# Nanobody substitutions against a Solirubrobacter anti-sigma factor antagonist

Target, the anti-sigma factor antagonist from Solirubrobacter: MAAIERFSTASRRIGETTHIEVHGELDCSTVPWLEGRMDAVLHDGHGPVVLDLSDLRFMDVSGLRLAVRLKARAQLHGVDLSLMEGPAPVERVFELTGMRPYVPRTARR

Starting nanobody binder, numbered sequentially rather than by an antibody scheme: QVQLVESGGGLVQAGGSLRLSCAASGSSPEYLESGWYRQAPGKQRELVAAILFGLPPDYADSVKGRFTLSRDNAKNTVYLQMNSLKPEDTAVYYCNVFAGNNYWGQGTQVTVSS

This is the structural model for those sequences.
Amino acid sequence: MAAIERFSTASRRIGETTHIEVHGELDCSTVPWLEGRMDAVLHDGHGPVVLDLSDLRFMDVSGLRLAVRLKARAQLHGVDLSLMEGPAPVERVFELTGMRPYVPRTARR
Amino acid sequence: QVQLVESGGGLVQAGGSLRLSCAASGSSPEYLESGWYRQAPGKQRELVAAILFGLPPDYADSVKGRFTLSRDNAKNTVYLQMNSLKPEDTAVYYCNVFAGNNYWGQGTQVTVSS
């Protein structure tokens, strides 16, 4: 199976907010793909950005590291980056690492 | 709020060593990630080394084996030992900590002469 079927993103504009939906599995093999996409979004964007984790099937610790570093990068660009809550397997990574209270999350609508 | 003070930068010949220090102060809870970024003139700020709670330090490929990140929790200080320095390591080095928000130091200049 091709690795690209394990991971994809979709971009949508909702008002002034750019919504980046992430699908599939976020691990050490797919993190570079998301990092590159988000670097471009954060560099070019001046409005709020939402990284939507709600449709991920899986995330490991490398995905968590990326999420934290994207917060740092957003700040350097003056971009408001927030993360939308993921499904239980993804949220468990935040819980097990103790990061849940330190990474702002929004609930799904 | 968290305040960060970097020190230890300077001018060094290629092959030399420097040790950077970042002391953190303020009324913040435990820091979950801390580390160092660097920015060369005309370049974007890039990760050098970081440690996320409970995990081994993570290093940029260009510095693996030469740089060592360590943390003294009692002093709330993060260190970056830089060995075998190359001219390509010339940059302003910034301390970063994450504790709900990202906090940055003022930067310390490292210059490696050939």

All structures and binding outcomes here are computed predictions, not measurements.

## Mutant 1

The starting binder, our baseline, has no reliably modelled position on the target. Would L32→H + D58→Y, in its CDR1 and CDR2, likely compromise its hold?

Prediction: Yes, likely compromising it. The mutant cannot be placed reliably either, so no contact explains the decline. The baseline stays.

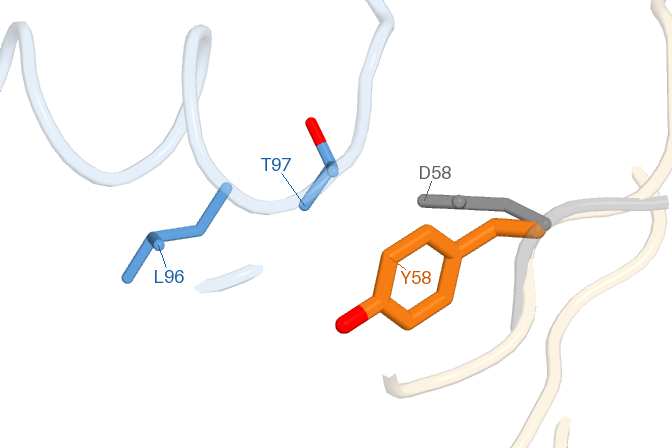
D58→Y near target L96 and T97, with the old binder overlaid on the new pose, the old side chain gray, the new one orange and target residues blue. In every panel, a dashed line is a polar contact in that particular model; only those that persist from model to model count as bonds in the text.

## Mutant 2

Suppose someone swapped in L55→N + F98→V, at CDR2 and CDR3 positions with no established contacts. Would that be an upgrade for binding?

Prediction: No, a downgrade, and it is dropped. Both substitutions remove hydrophobic surface, but the placement remains uncertain and their effects cannot be separated.

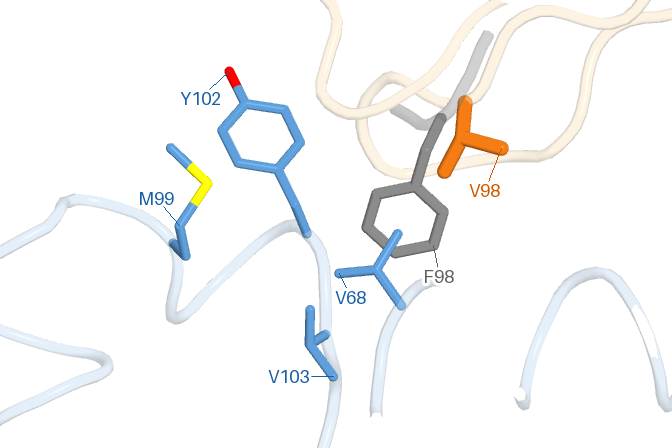
F98→V with target V68, M99, Y102 and V103.

## Mutant 3

Binder G100, in CDR3, has no known partner. How would G100→R affect recognition of the target?

Prediction: Recognition looks essentially the same. Arginine adds a long, charged side chain, yet no dependable binding mode emerges. The baseline keeps its glycine.

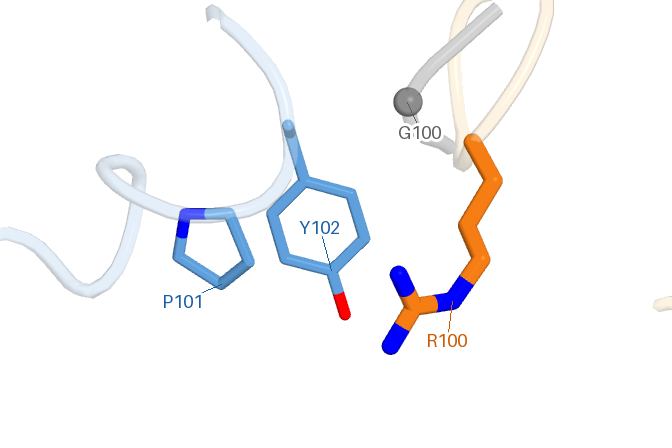
G100→R with target P101 and Y102.

## Mutant 4

Would F98→V alone, in the still unplaced CDR3, likely loosen the binder's hold?

Prediction: Yes, the hold probably loosens, so F98 stays. Valine may be too small to stand in for the ring, though no trustworthy contacts support this.

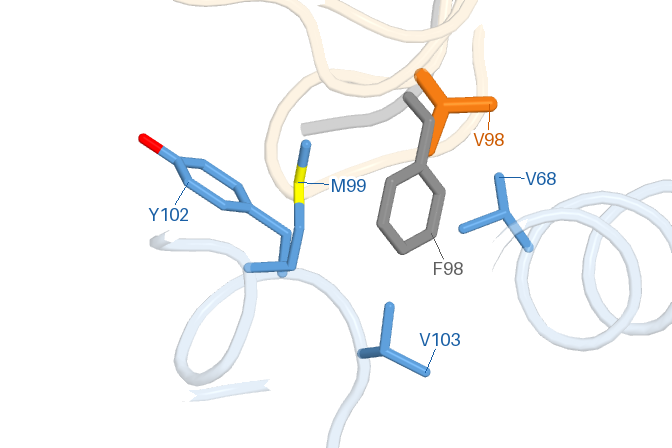
F98→V with target V68, M99, Y102 and V103.

## Mutant 5

Suppose someone swapped in D58→P, at a CDR2 position whose partners are unresolved. Would binding get an upgrade?

Prediction: No, a downgrade, and D58 remains. Proline removes a negative charge and constrains the backbone. Either could matter, but the model is too uncertain to say.

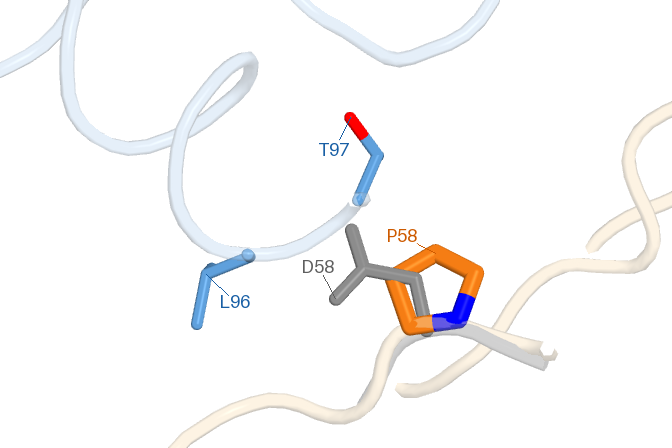
D58→P near target L96 and T97, with the old binder overlaid on the new pose.

## Mutant 6

What would F98→G do to recognition, removing a CDR3 side chain whose contacts are undetermined?

Prediction: Recognition suffers, and the substitution is discarded. The binding mode is still unsettled, but the declines with both valine and glycine suggest that the ring contributes something.

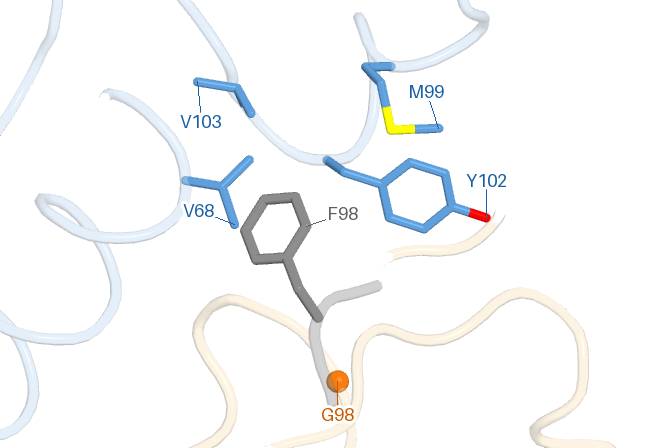
F98→G with target V68, M99, Y102 and V103.

## Mutant 7

Binder L52, in CDR2, has no firm contacts so far. Would L52→M likely compromise the hold?

Prediction: Unlikely; the hold probably stays the same. The residues are similar in size and hydrophobicity, which may be why. The placement stays doubtful, and L52 is retained.

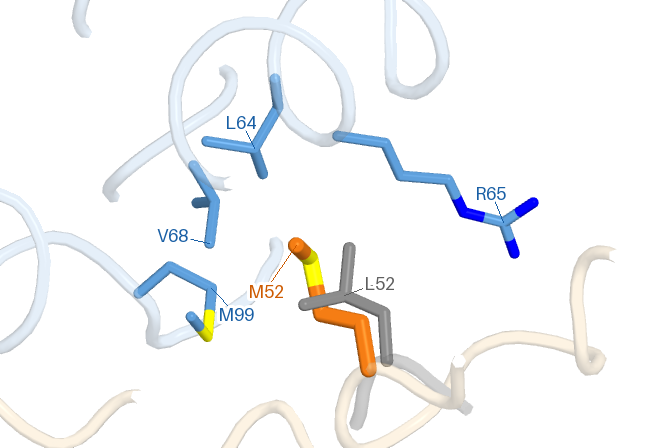
L52→M with target L64, R65, V68 and M99.

## Mutant 8

Suppose P56→Y replaced a CDR2 proline with no identified partner. Would that upgrade binding?

Prediction: No, a downgrade, so the baseline stands. The loop may accommodate a bulky ring poorly, a guess that this uncertain model cannot confirm.

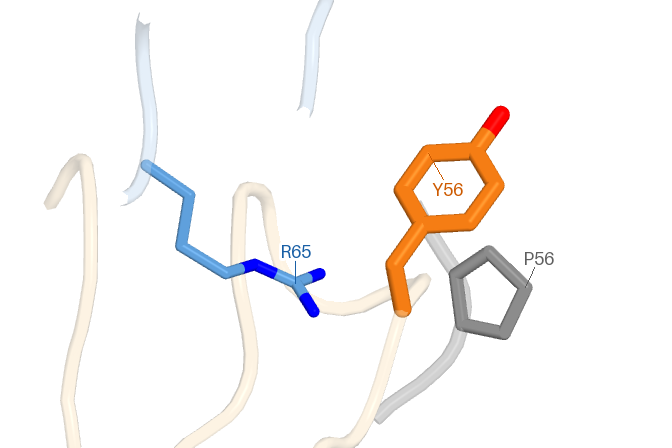
P56→Y with target R65.

## Mutant 9

How would recognition respond to F98→W, which enlarges the CDR3 ring whose partners remain unknown?

Prediction: Recognition suffers, again without a reliable placement, and F98 stays. Larger and smaller replacements both fare worse, hinting that phenylalanine's size and shape suit this position.

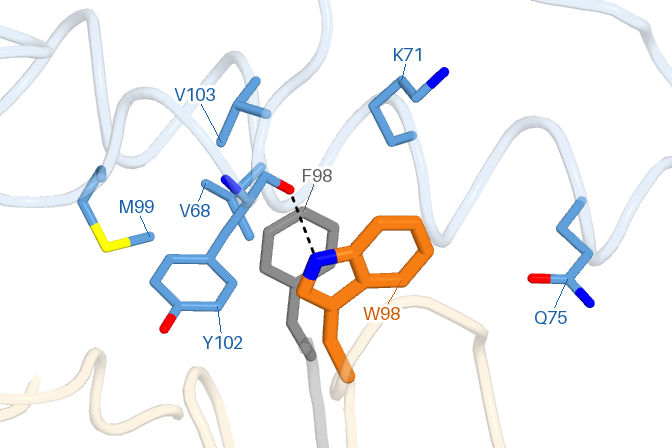
F98→W with target V68, K71, Q75, M99, Y102 and V103.

## Mutant 10

Binder E30 in CDR1 and N102 in CDR3 have no assigned contacts. Would E30→K + N102→V likely compromise the hold?

Prediction: Unlikely; the hold would probably tighten, and this becomes the baseline. The binder now settles into a credible position. Its V102 packs against target A72 and Q75, and its backbone hydrogen-bonds to Q75, while K30 only grazes target Y102. Valine plausibly suits this helix surface better than polar asparagine, but neither substitution is tested alone.

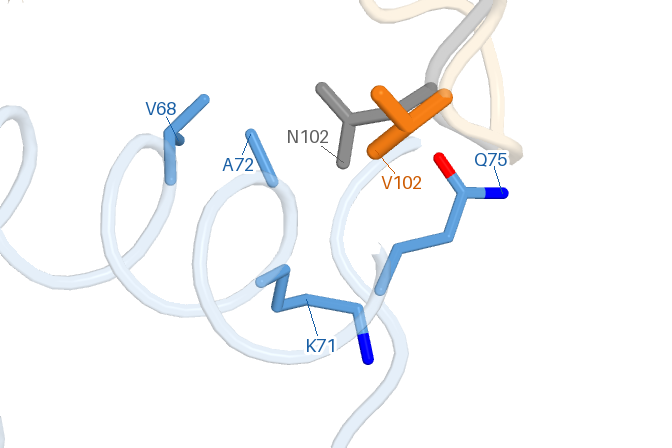
N102→V with target V68, K71, A72 and Q75.

## Mutant 11

In CDR2, binder A50 brushes target R69, and F53 brushes target M99. Suppose someone swapped in A50→V + F53→M. Would that be an upgrade?

Prediction: No, a downgrade for binding, and the pair is dropped. The model no longer places the binder confidently. The faint original contacts do not explain this, and either substitution could be responsible.

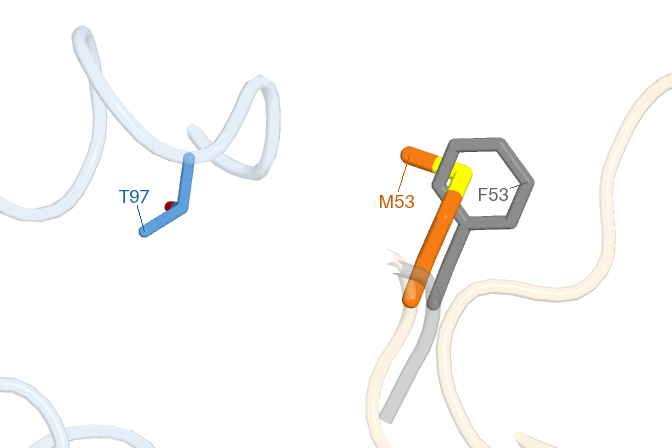
F53→M with target T97.

## Mutant 12

Binder L32, in CDR1, rests against target Y102. What would L32→G do to recognition?

Prediction: Recognition improves, making this the baseline. G32 only skims target M99, while neighbouring binder Y31 now packs against target Y102. Removing leucine seems to let CDR1 bring an aromatic partner to that tyrosine.

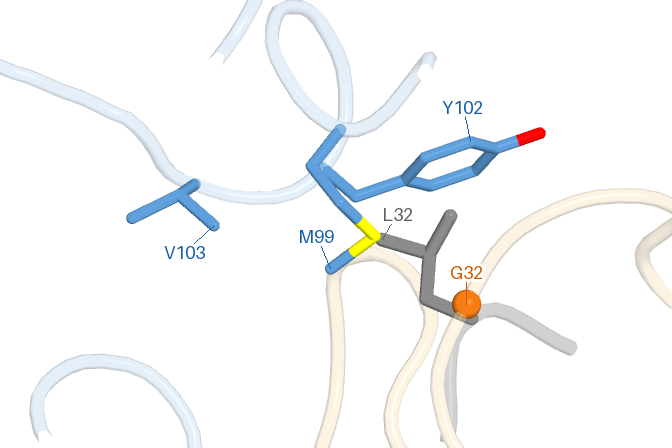
L32→G with target M99, Y102 and V103.

## Mutant 13

Binder Y31 lies against target Y102, and L52 against target L64 and M99. Would Y31→W + L52→Y likely compromise the hold?

Prediction: Unlikely; the hold probably stays the same, and so does the baseline. W31 hardly reaches target Y102, and Y52 shifts to target R65 and V68. Binder F53 gains packing on target G98, and D58 moves its packing from target R69 to R65. However, binder E33 loses its salt bridge to R69, and F98 leaves target M99. The gains and losses appear to cancel.

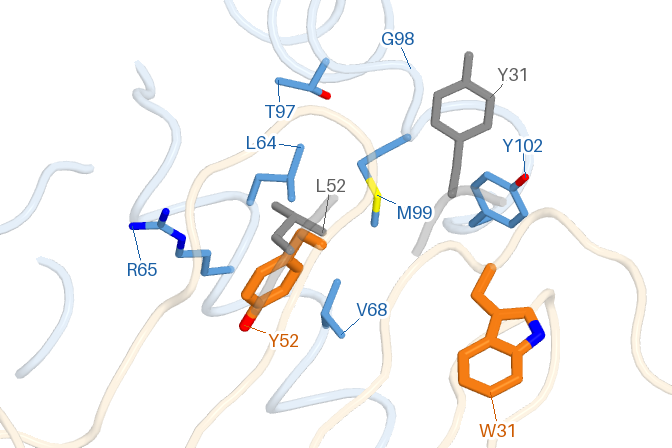
Y31→W + L52→Y with target L64, R65, V68, T97, G98, M99 and Y102.

## Mutant 14

Binder F53, in CDR2, makes only glancing contact with target T97. Suppose someone swapped in F53→G. Would that be an upgrade for binding?

Prediction: Yes, a large upgrade, and it is carried forward. G53 is just as marginal against T97, but binder L52 and D58 both gain packing on target R65. Shedding an underused side chain, or gaining glycine's flexibility, probably lets CDR2 seat better on the helix.

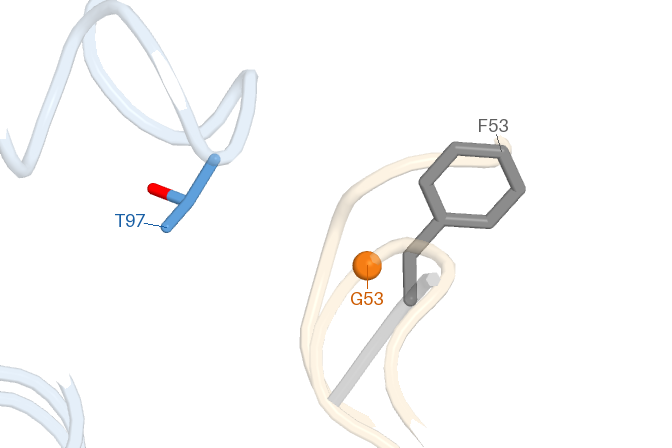
F53→G with target T97.

## Mutant 15

Binder P56 just reaches target R65, and G100 shares a backbone-to-backbone hydrogen bond with target Y102. How would P56→G + G100→R affect recognition?

Prediction: Recognition improves, and the pair joins the baseline. G56 still only grazes R65. R100 keeps the backbone bond, packs against Y102 and adds a hydrogen bond to the backbone of target P101. Arginine made little difference in mutant 3, so it may help only once the binder is well seated, or the benefit may come from G56 relaxing CDR2.

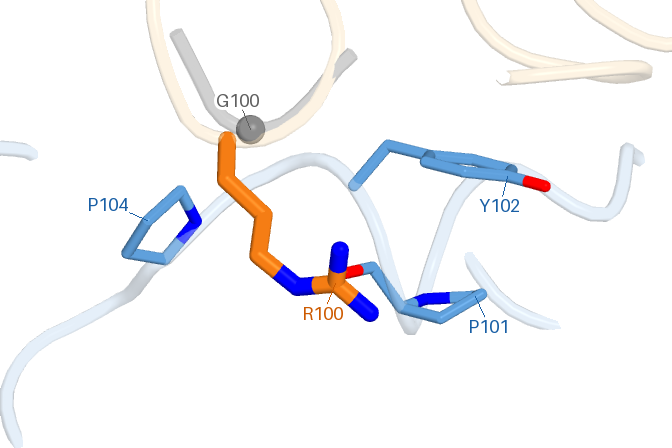
G100→R with target P101, Y102 and P104.

## Mutant 16

Binder L55 packs against target V61, and F98 against target V68, K71 and V103. Would L55→M + F98→Q likely compromise the hold?

Prediction: Yes, likely compromising it, so the baseline is unchanged. M55 preserves the V61 contact. Q98 packs against target V68 and A72 and hydrogen-bonds to V68's backbone, but leaves K71 and V103. Binder R100 gains a backbone hydrogen bond to K71, while E33 stops packing on target R69. The new polar bonds probably cannot replace the ring's fit, consistent with earlier F98 substitutions, though M55 may contribute.

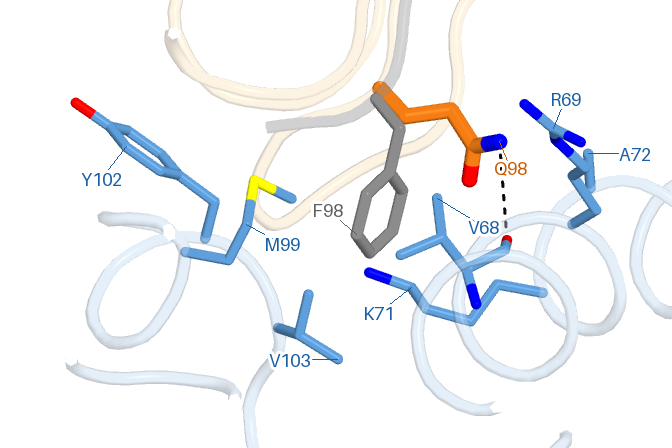
F98→Q with target V68, R69, K71, A72, M99, Y102 and V103.

## Mutant 17

Binder D58 packs against target R65 and forms a salt bridge with R69, while binder A99, in CDR3, sits against target Y102. Suppose someone swapped in D58→E + A99→G. Would that upgrade binding?

Prediction: No, a large downgrade, and the pair is discarded. The longer E58 still packs on R65 and forms salt bridges with both arginines, but binder E33 loses its packing and salt bridge with R69. G99 scarcely touches Y102, binder F98 gains contact with that tyrosine, and R100 loses its bond to target P101. The extra salt bridge apparently cannot offset these disturbances.

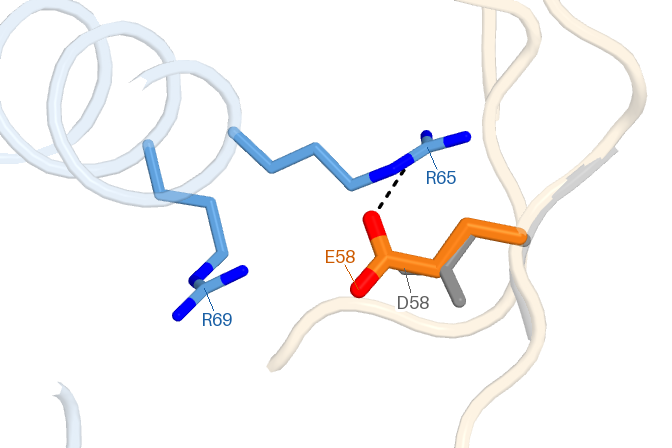
D58→E with target R65 and R69.

## Mutant 18

What would A99→G alone do to recognition, removing the binder methyl group that rests on target Y102?

Prediction: Recognition suffers greatly, and A99 stays. G99 makes little contact with Y102, which binder F98 now meets. Binder R100 loses its hydrogen bonds to both target P101 and Y102, and E33 loses its packing on target R69. Alanine probably both fills a small space and steadies CDR3. Its loss could account for much of mutant 17's decline.

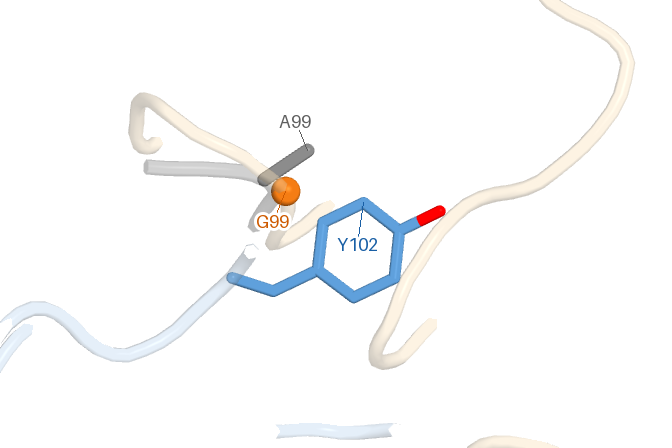
A99→G with target Y102.

## The best design and what the target favors

Mutant 15 is the best overall, carrying E30→K + L32→G + F53→G + P56→G + G100→R + N102→V. It is predicted to bind far better than the start, with a confidently modelled interface.

Final binder: QVQLVESGGGLVQAGGSLRLSCAASGSSPKYGESGWYRQAPGKQRELVAAILGGLGPDYADSVKGRFTLSRDNAKNTVYLQMNSLKPEDTAVYYCNVFARNVYWGQGTQVTVSS

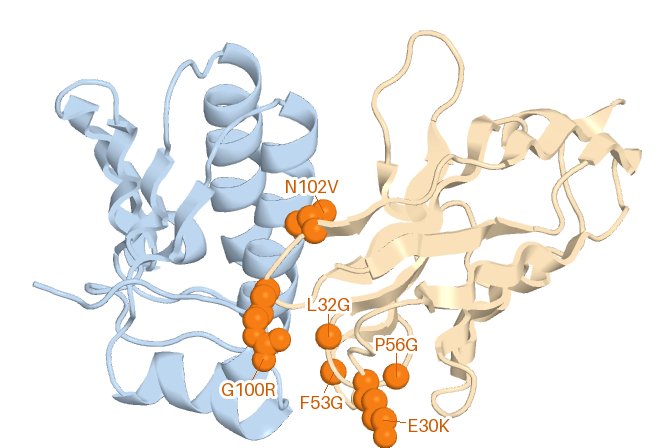
The final complex, with the target pale blue, the binder pale orange and side chains that differ from the start as orange spheres.

The predictions favor hydrophobic side chains against the target's mostly helical surface. Binder L55 covers target V61, and L52 covers L64, R65, V68 and M99. Binder F98 fits against V68, K71 and V103, and every mutant replacing it fares worse. Compact binder V102 meets target A72 and Q75, while framework W104 hydrogen-bonds to Q75 and joins R45 in packing on L76.

Target R69 pairs with acidic residues, binder E33 and D58, with framework L47 packed alongside. Target Y102 is surrounded by binder Y31, A99 and R100, favoring an aromatic ring, a small methyl group and a long side chain at a position that also hydrogen-bonds to the target backbone.

The models also favor glycine at binder positions 32 and 53, where it seems to help neighbours reach the target, and accept it at 56. They disfavor glycine at 99, tyrosine at 56, proline at 58, and replacing F98 with anything smaller or larger that was tried. An added hydrogen bond or salt bridge is no guarantee of better predicted binding when existing contacts around target R69 and Y102 are disturbed.